Changing a Helical Minibinder Against a HotDog Domain Protein

The surface covered by the binder runs from an early strand of the target across to a helix and the loop that follows it, mixing nonpolar side chains with charged groups and exposed backbone. The target is a HotDog ACOT-type domain-containing protein from Bacillota, and the 77-residue minibinder meets it with two helices.

Target sequence: MIGVDRHIAAAHMVLGKDLNPHGTLFAGQAVSYMIECGFLAVQSFLHSSHIVCLGVDGLRFLRPVHKENTIQLDSLIVYAGTASVGVYVQLLIAGGGRQAAEGFVSFVCIDEQTGQSRPHGMILTSLSGNEKKLQDMYMTYKGMTR

Starting binder: NEYRERMREAARSFQKKSRQLTEQLIQELEEVGSGKSEEEKRAKRKIAEKLERKRKEATASFFRKQKEIYREYKASQ

Folding the sequences together gives this model.
Amino acid sequence: MIGVDRHIAAAHMVLGKDLNPHGTLFAGQAVSYMIECGFLAVQSFLHSSHIVCLGVDGLRFLRPVHKENTIQLDSLIVYAGTASVGVYVQLLIAGGGRQAAEGFVSFVCIDEQTGQSRPHGMILTSLSGNEKKLQDMYMTYKGMTR
Amino acid sequence: NEYRERMREAARSFQKKSRQLTEQLIQELEEVGSGKSEEEKRAKRKIAEKLERKRKEATASFFRKQKEIYREYKASQ
């Protein structure tokens, strides 16, 4: 239902430069991929060109990712406030769909000239049961009431 | 309205391209195989670098399309 406009996928192969000293994907690089994927989902969803990342909530690293693994990232917009957007992002190891990381990324639309938040004018409609559950999780992390 | 529709079309096109590049990376890496030779490792690295460039180019093209749509909308105000 909320398919193409809310959902972005990306894929990368893990290279030697992306590894921590233990030979698995460095957490900082994983978060960078996750934020980028979420950013593109928001940029695709909003009609505004000026958005900034506010932070990440519920970040969990569930499985190690090794050199030359291919990873896939999926992002899904789960919350739209007046100026803010919340995105669920997960990182999967290709070839089995095993979840290696997940988290929620927050973005805000800003007025470039003033640097203050600006309403984006978009609303989220038609959330499925699973998407609504993710929205509820996001709102809990942000201290919001439904 | 026409502005929102054009922006949605640009986003759908970008999302489709992003999926295609994801599938291409996976397929090309699989075609090299799972060998451990330096030749195979170099081939995989070249594929990964190529697809990363293509992904960045697709993203830049998407941003340019959004700017074009916005400029045309403003010109019609």

Every structure and every effect on binding described here is computed, not measured. Each round makes one or more changes to the parent, the best design up to that point, and is compared with it. All changes are in the binder.

Round 1. Introduced into the starting binder, A11M is a large setback for predicted binding. In the parent, A11 of the first helix rests against target S44. With methionine there, the model cannot place the binder reliably. A likely reason is that the helix lies too close to the target here to accommodate a long side chain.

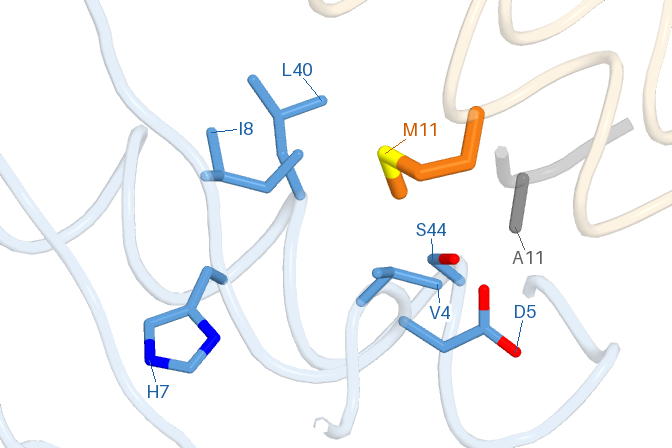
The A11M change near target I8, L40 and S44, with the old side chain in gray, the new one in orange and target residues in blue. Throughout, dashed lines are the polar contacts of just the one model drawn; the text follows the consensus of the predictions, so the two can differ.

Round 2. If the binder acquires R55H, the complex is expected to be much less stable. R55, on the second helix, lies against target H12 and forms a salt bridge with target E36. The variant has no dependable binding position. Histidine is shorter than arginine and mostly uncharged, so it probably cannot maintain the ion pair.

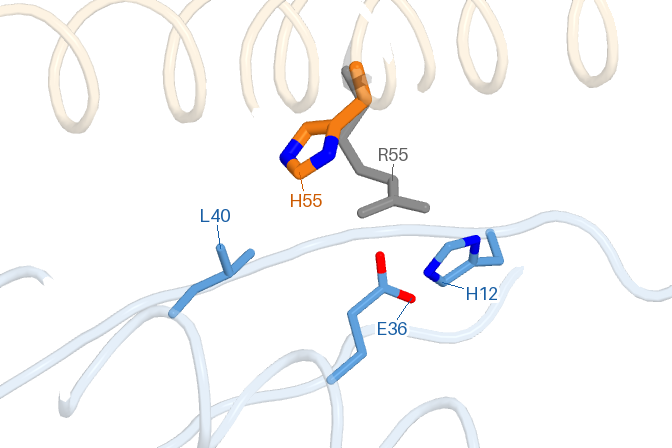
The R55H change with target H12, E36 and L40.

Round 3. The computed effect of L25F, K41A and E52R together is strongly unfavorable. In the parent, L25 on the first helix covers target A11 and H12. On the second helix, K41 grazes target E68 and E52 hydrogen-bonds to target H12. The variant's placement is uncertain, and the added bulk, the shortened lysine or the reversed charge could each be responsible.

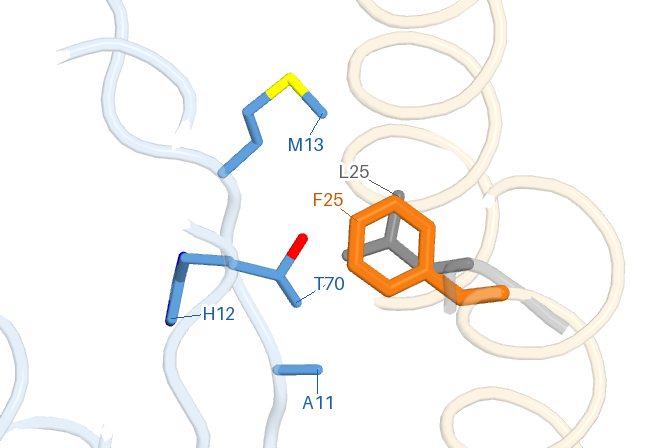
The L25F change with target A11, H12, M13 and T70.

Round 4. The I26Q variant, set against the parent, is predicted to be a far weaker binder. I26, on the first helix, only brushes target T70 and Q72, yet without it no convincing complex emerges. Such light contact does not explain so large a loss, although the site may need a nonpolar side chain.

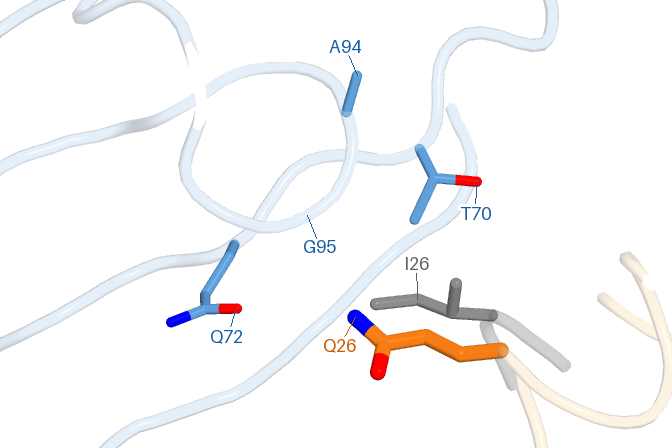
The I26Q change with target T70, Q72 and A94.

Round 5. Making Q15F, L25V and T59M at once sets predicted binding back sharply. Binder Q15, on the first helix, lies against target D5 and I8 and hydrogen-bonds to the D5 backbone, which a phenylalanine side chain cannot do. Valine shortens the side chain over target A11 and H12, while methionine lengthens one on the second helix that scarcely reaches target L40. The model settles on no clear arrangement, and the effects cannot be separated.

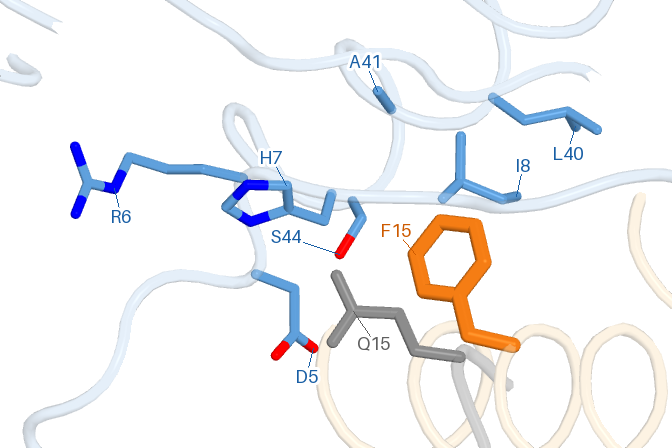
The Q15F change with target D5, H7, I8 and S44.

Round 6. With A11G, R55S and F62I, the modelled complex is far less stable. These changes remove the methyl group beside target S44, the charge paired with target E36, and the second-helix ring that lies over target Q43 and S44. The binder can no longer be positioned with confidence. Losing R55 could be enough, given round 2, but the other changes may contribute.

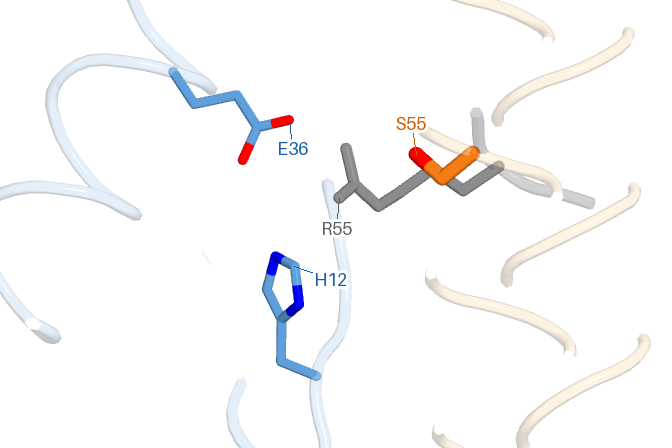
The R55S change with target H12 and E36.

Round 7. For Q15L alone, the predicted effect on binding is strongly unfavorable. Leucine is close to glutamine in size but cannot make its hydrogen bond to the backbone of target D5, and the variant yields no trustworthy complex. Together with round 5, this suggests that binder position 15 needs a side chain able to hydrogen-bond.

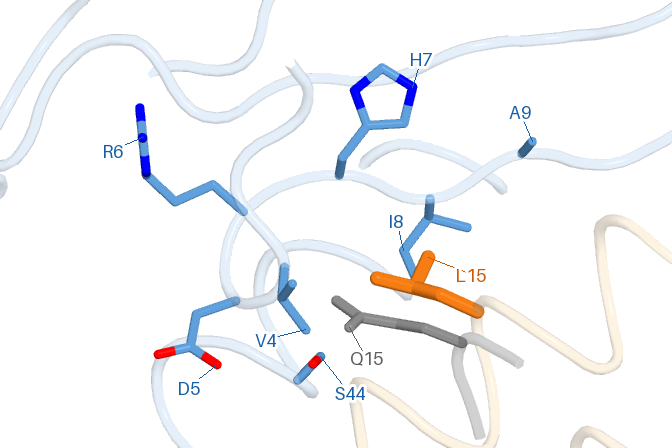
The Q15L change with target D5, H7, I8 and S44.

Round 8. Compared with the parent, the variant carrying Q15R and Q66K is predicted to bind far more strongly. R15 keeps the glutamine's contacts with target D5 and I8, including the backbone hydrogen bond, and adds a salt bridge to D5. On the second helix, K66 preserves the hydrogen bonds to the side chain and backbone of target Q43 and also reaches the backbone of target L46. Binder S18 loses its bond to the backbone of target A9. Long, positive donors appear to suit the acidic side chain and backbone oxygens here, though neither change is tested alone. This variant becomes the parent.

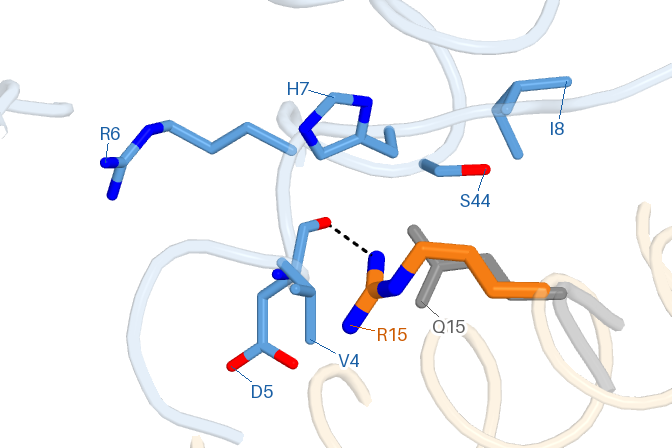
The Q15R change with target D5, H7, I8 and S44.

Round 9. Introduced into the new parent, R12G, A48F and F62Q are a severe setback for computed binding. Binder R12 has no consistent target contact, but glycine may loosen the first helix. Phenylalanine may crowd the spot where A48 of the second helix meets target M13, and glutamine removes the ring over target Q43 and S44. The variant's position is unresolved, so these remain possibilities.

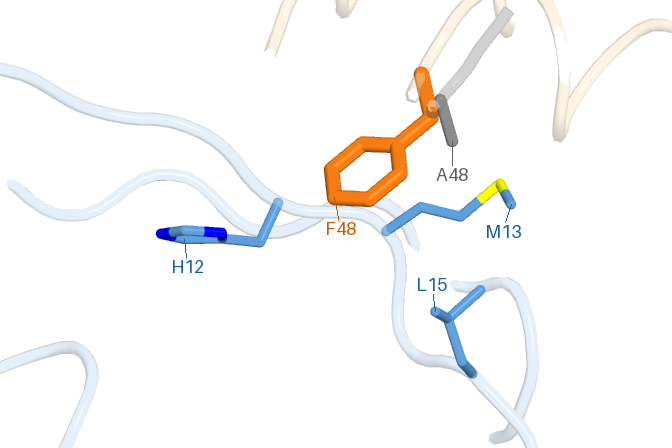
The A48F change with target H12, M13 and L15.

Round 10. Should the binder acquire F14W, the complex is predicted to be much less stable. F14, on the first helix, nestles against target I8 and L40. Tryptophan keeps those contacts and also touches target S44, to which binder R15 gains a hydrogen bond, while binder I26 leaves target Q72. The contacts do not readily account for the loss. Perhaps the larger ring shifts the helix.

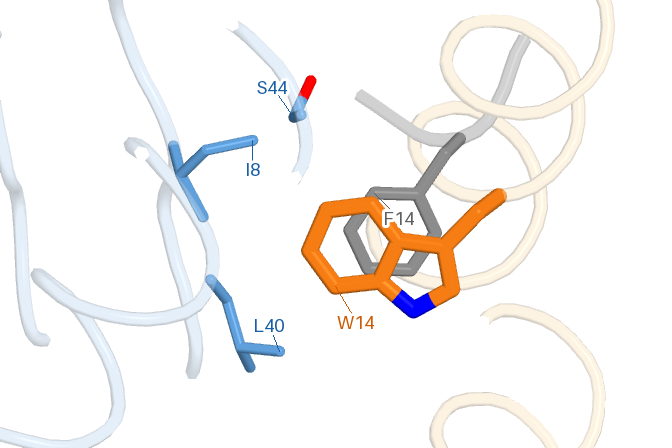
The F14W change with target I8, L40 and S44.

Round 11. The modelled effect of F14L with F62L is heavily unfavorable. L14 loses target I8 and only skims L40 and S44, while L62 hardly reaches target Q43. Binder S18 and R55 gain hydrogen bonds to the target backbone at A9 and A11, respectively, but R55 loses its salt bridge with target E36, and binder E52 comes close to that like charge. Binder I26 also leaves target Q72. The leucines seem too small to replace the rings, though their separate costs are unknown.

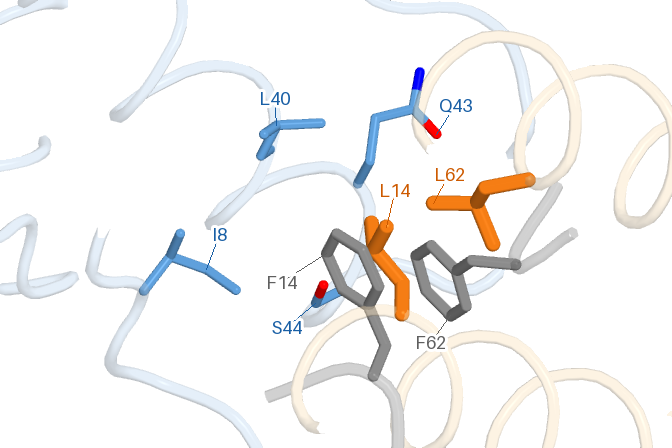
The F14L and F62L changes with target I8, L40, Q43 and S44.

Round 12. The variant with M7I, L25M and A48R is expected to bind far more weakly than the parent. The changes put a branched residue where M7 of the first helix leans on target H47, a more flexible one over target A11 and H12, and a long, charged one beside target M13. No reliable complex is found, and the cause cannot be assigned to one change.

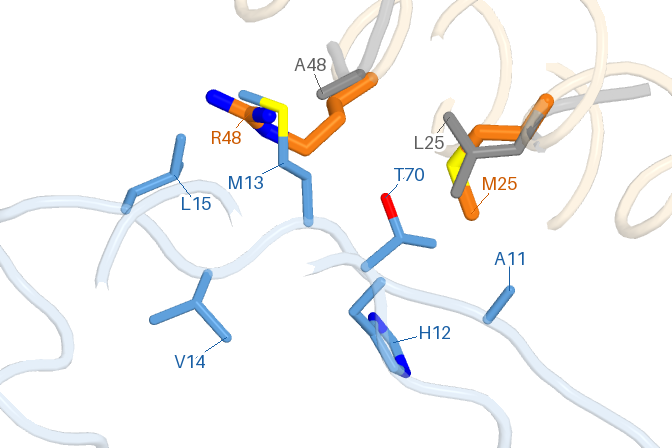
The L25M and A48R changes near target A11, H12 and M13, with the variant superimposed on the parent's pose.

Round 13. Together, I26W, L29F and A48D deal a large blow to predicted binding. Where I26 lies against target Q72 and A94, tryptophan touches target A11, T70 and A94 and hydrogen-bonds to Q72. F29, on the first helix, keeps the leucine's contacts with target M13 and T70, and D48 adds a bond to the M13 backbone. Elsewhere, binder S18 regains its bond to target A9, but R15 trades its backbone bond at target D5 for one at S44. Binder T22 and L25 lose contact with target A11 and H12, respectively. The added bulk may displace the first helix, outweighing the new bonds.

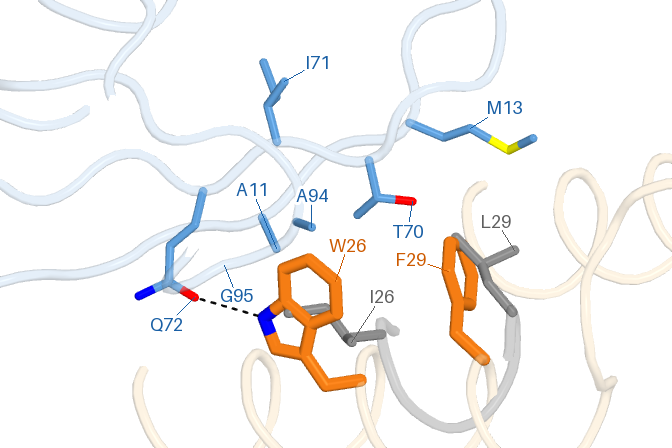
The I26W and L29F changes with target A11, M13, T70, Q72 and A94.

Round 14. With T22V, the complex is expected to be more stable. T22, on the first helix, sits against target A10, A11 and Q72, and valine keeps these contacts while extending to target A9. The two side chains have nearly the same shape, but valine has a methyl in place of the hydroxyl, which plausibly suits this run of alanines better. The change is carried into the new parent.

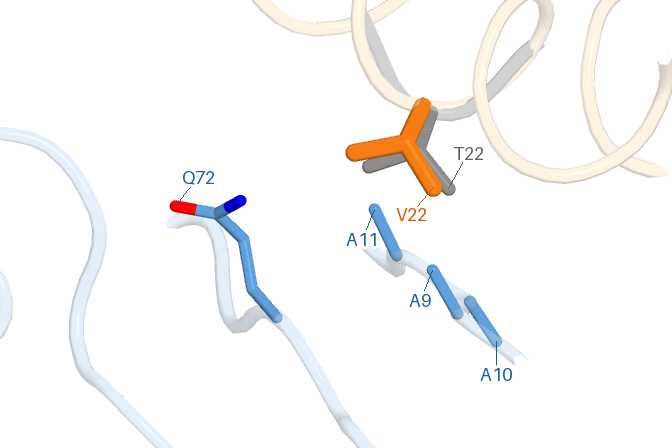
The T22V change with target A9, A10, A11 and Q72.

Round 15. The computed effect of R4Q, A11S and F62Y is unfavorable. Q4, early in the first helix, gives up the arginine's contact with target H47. S11 still touches target S44, but Y62 makes only glancing contact with target Q43 and S44. Binder V22 loses target Q72, and K66 loses its bond to the L46 backbone. The interface appears to loosen, with no single change shown to be the cause.

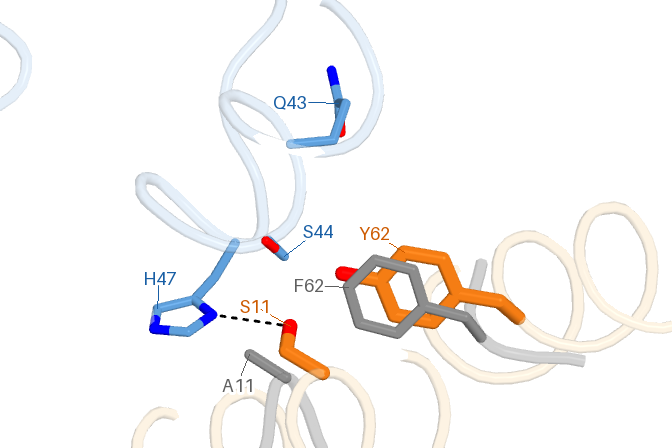
The F62Y and A11S changes with target Q43, S44 and H47.

Round 16. Set against the parent, the variant with K50E, L51Y and T59I is predicted to be a stronger binder. All three lie on the second helix, where position 50 has no lasting target contact before or after. Unlike the leucine, Y51 reaches target A11, resting against it and hydrogen-bonding to its backbone. I59 makes full nonpolar contact with target L40, which threonine only grazed. These gains probably outweigh the contacts lost by binder L25 with target A11 and H12, and by binder K44 with target M13. All three changes pass into the new parent.

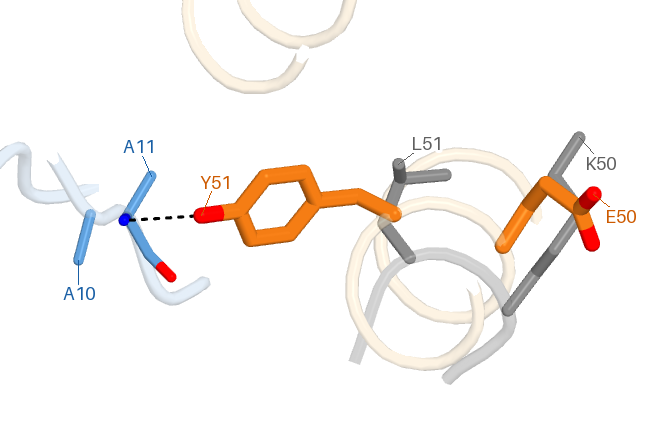
The L51Y and K50E changes with target A10 and A11.

Round 17. Introduced into this parent, Y51F is a major setback for predicted binding. Phenylalanine still lies against target A11 but lacks the hydroxyl that bonds to its backbone, and binder Y3 also loses contact with target H47. Since only the hydroxyl is removed, that hydrogen bond is probably an important part of what tyrosine contributes. Y51 is retained.

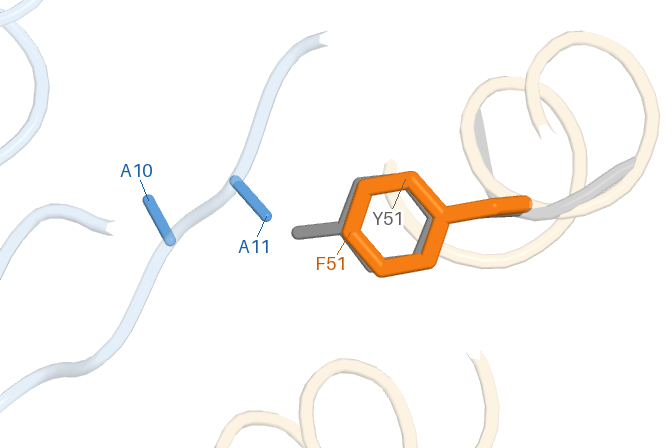
The Y51F change with target A10 and A11.

The best design overall is that of round 16, which carries Q15R, T22V, K50E, L51Y, T59I and Q66K. Its interface is modelled with confidence, and it is predicted to bind far better than the starting design.

Final binder: NEYRERMREAARSFRKKSRQLVEQLIQELEEVGSGKSEEEKRAKRKIAEEYERKRKEAIASFFRKKKEIYREYKASQ

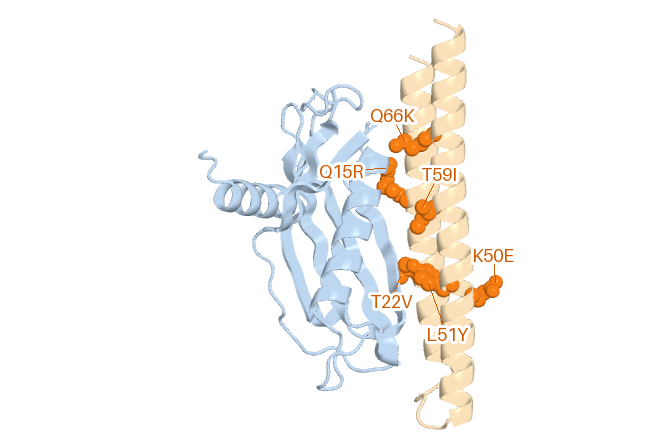
The final complex, with the target in pale blue, the binder in pale orange and the side chains that differ from the start as orange spheres.

The predictions favor a closely fitted nonpolar core against this target. Binder F14, I59 and F63 gather around target L40, with F14 also meeting target I8 and F62 covering target Q43 and S44. Further along the first helix, valine at 22 suits the target's strand of alanines, and isoleucine at 26 is preferred to glutamine.

Around that core, they favor long hydrogen-bond donors. Binder R15 reaches the backbone of target D5, although its salt bridge is absent from the final model. Binder Y51 reaches the backbone of target A11, K66 bonds to target Q43 and the following loop, and R55 pairs with target E36.

The predictions argue against a long side chain at binder position 11, tryptophan at 14, a nonpolar residue at 15, and the loss of either the Y51 hydroxyl or the R55 charge. Keeping A48 and F62 also looks prudent, though they are only ever changed alongside other residues. Added contacts are no guarantee of better predicted binding, especially when bulkier side chains disturb the contacts already in place.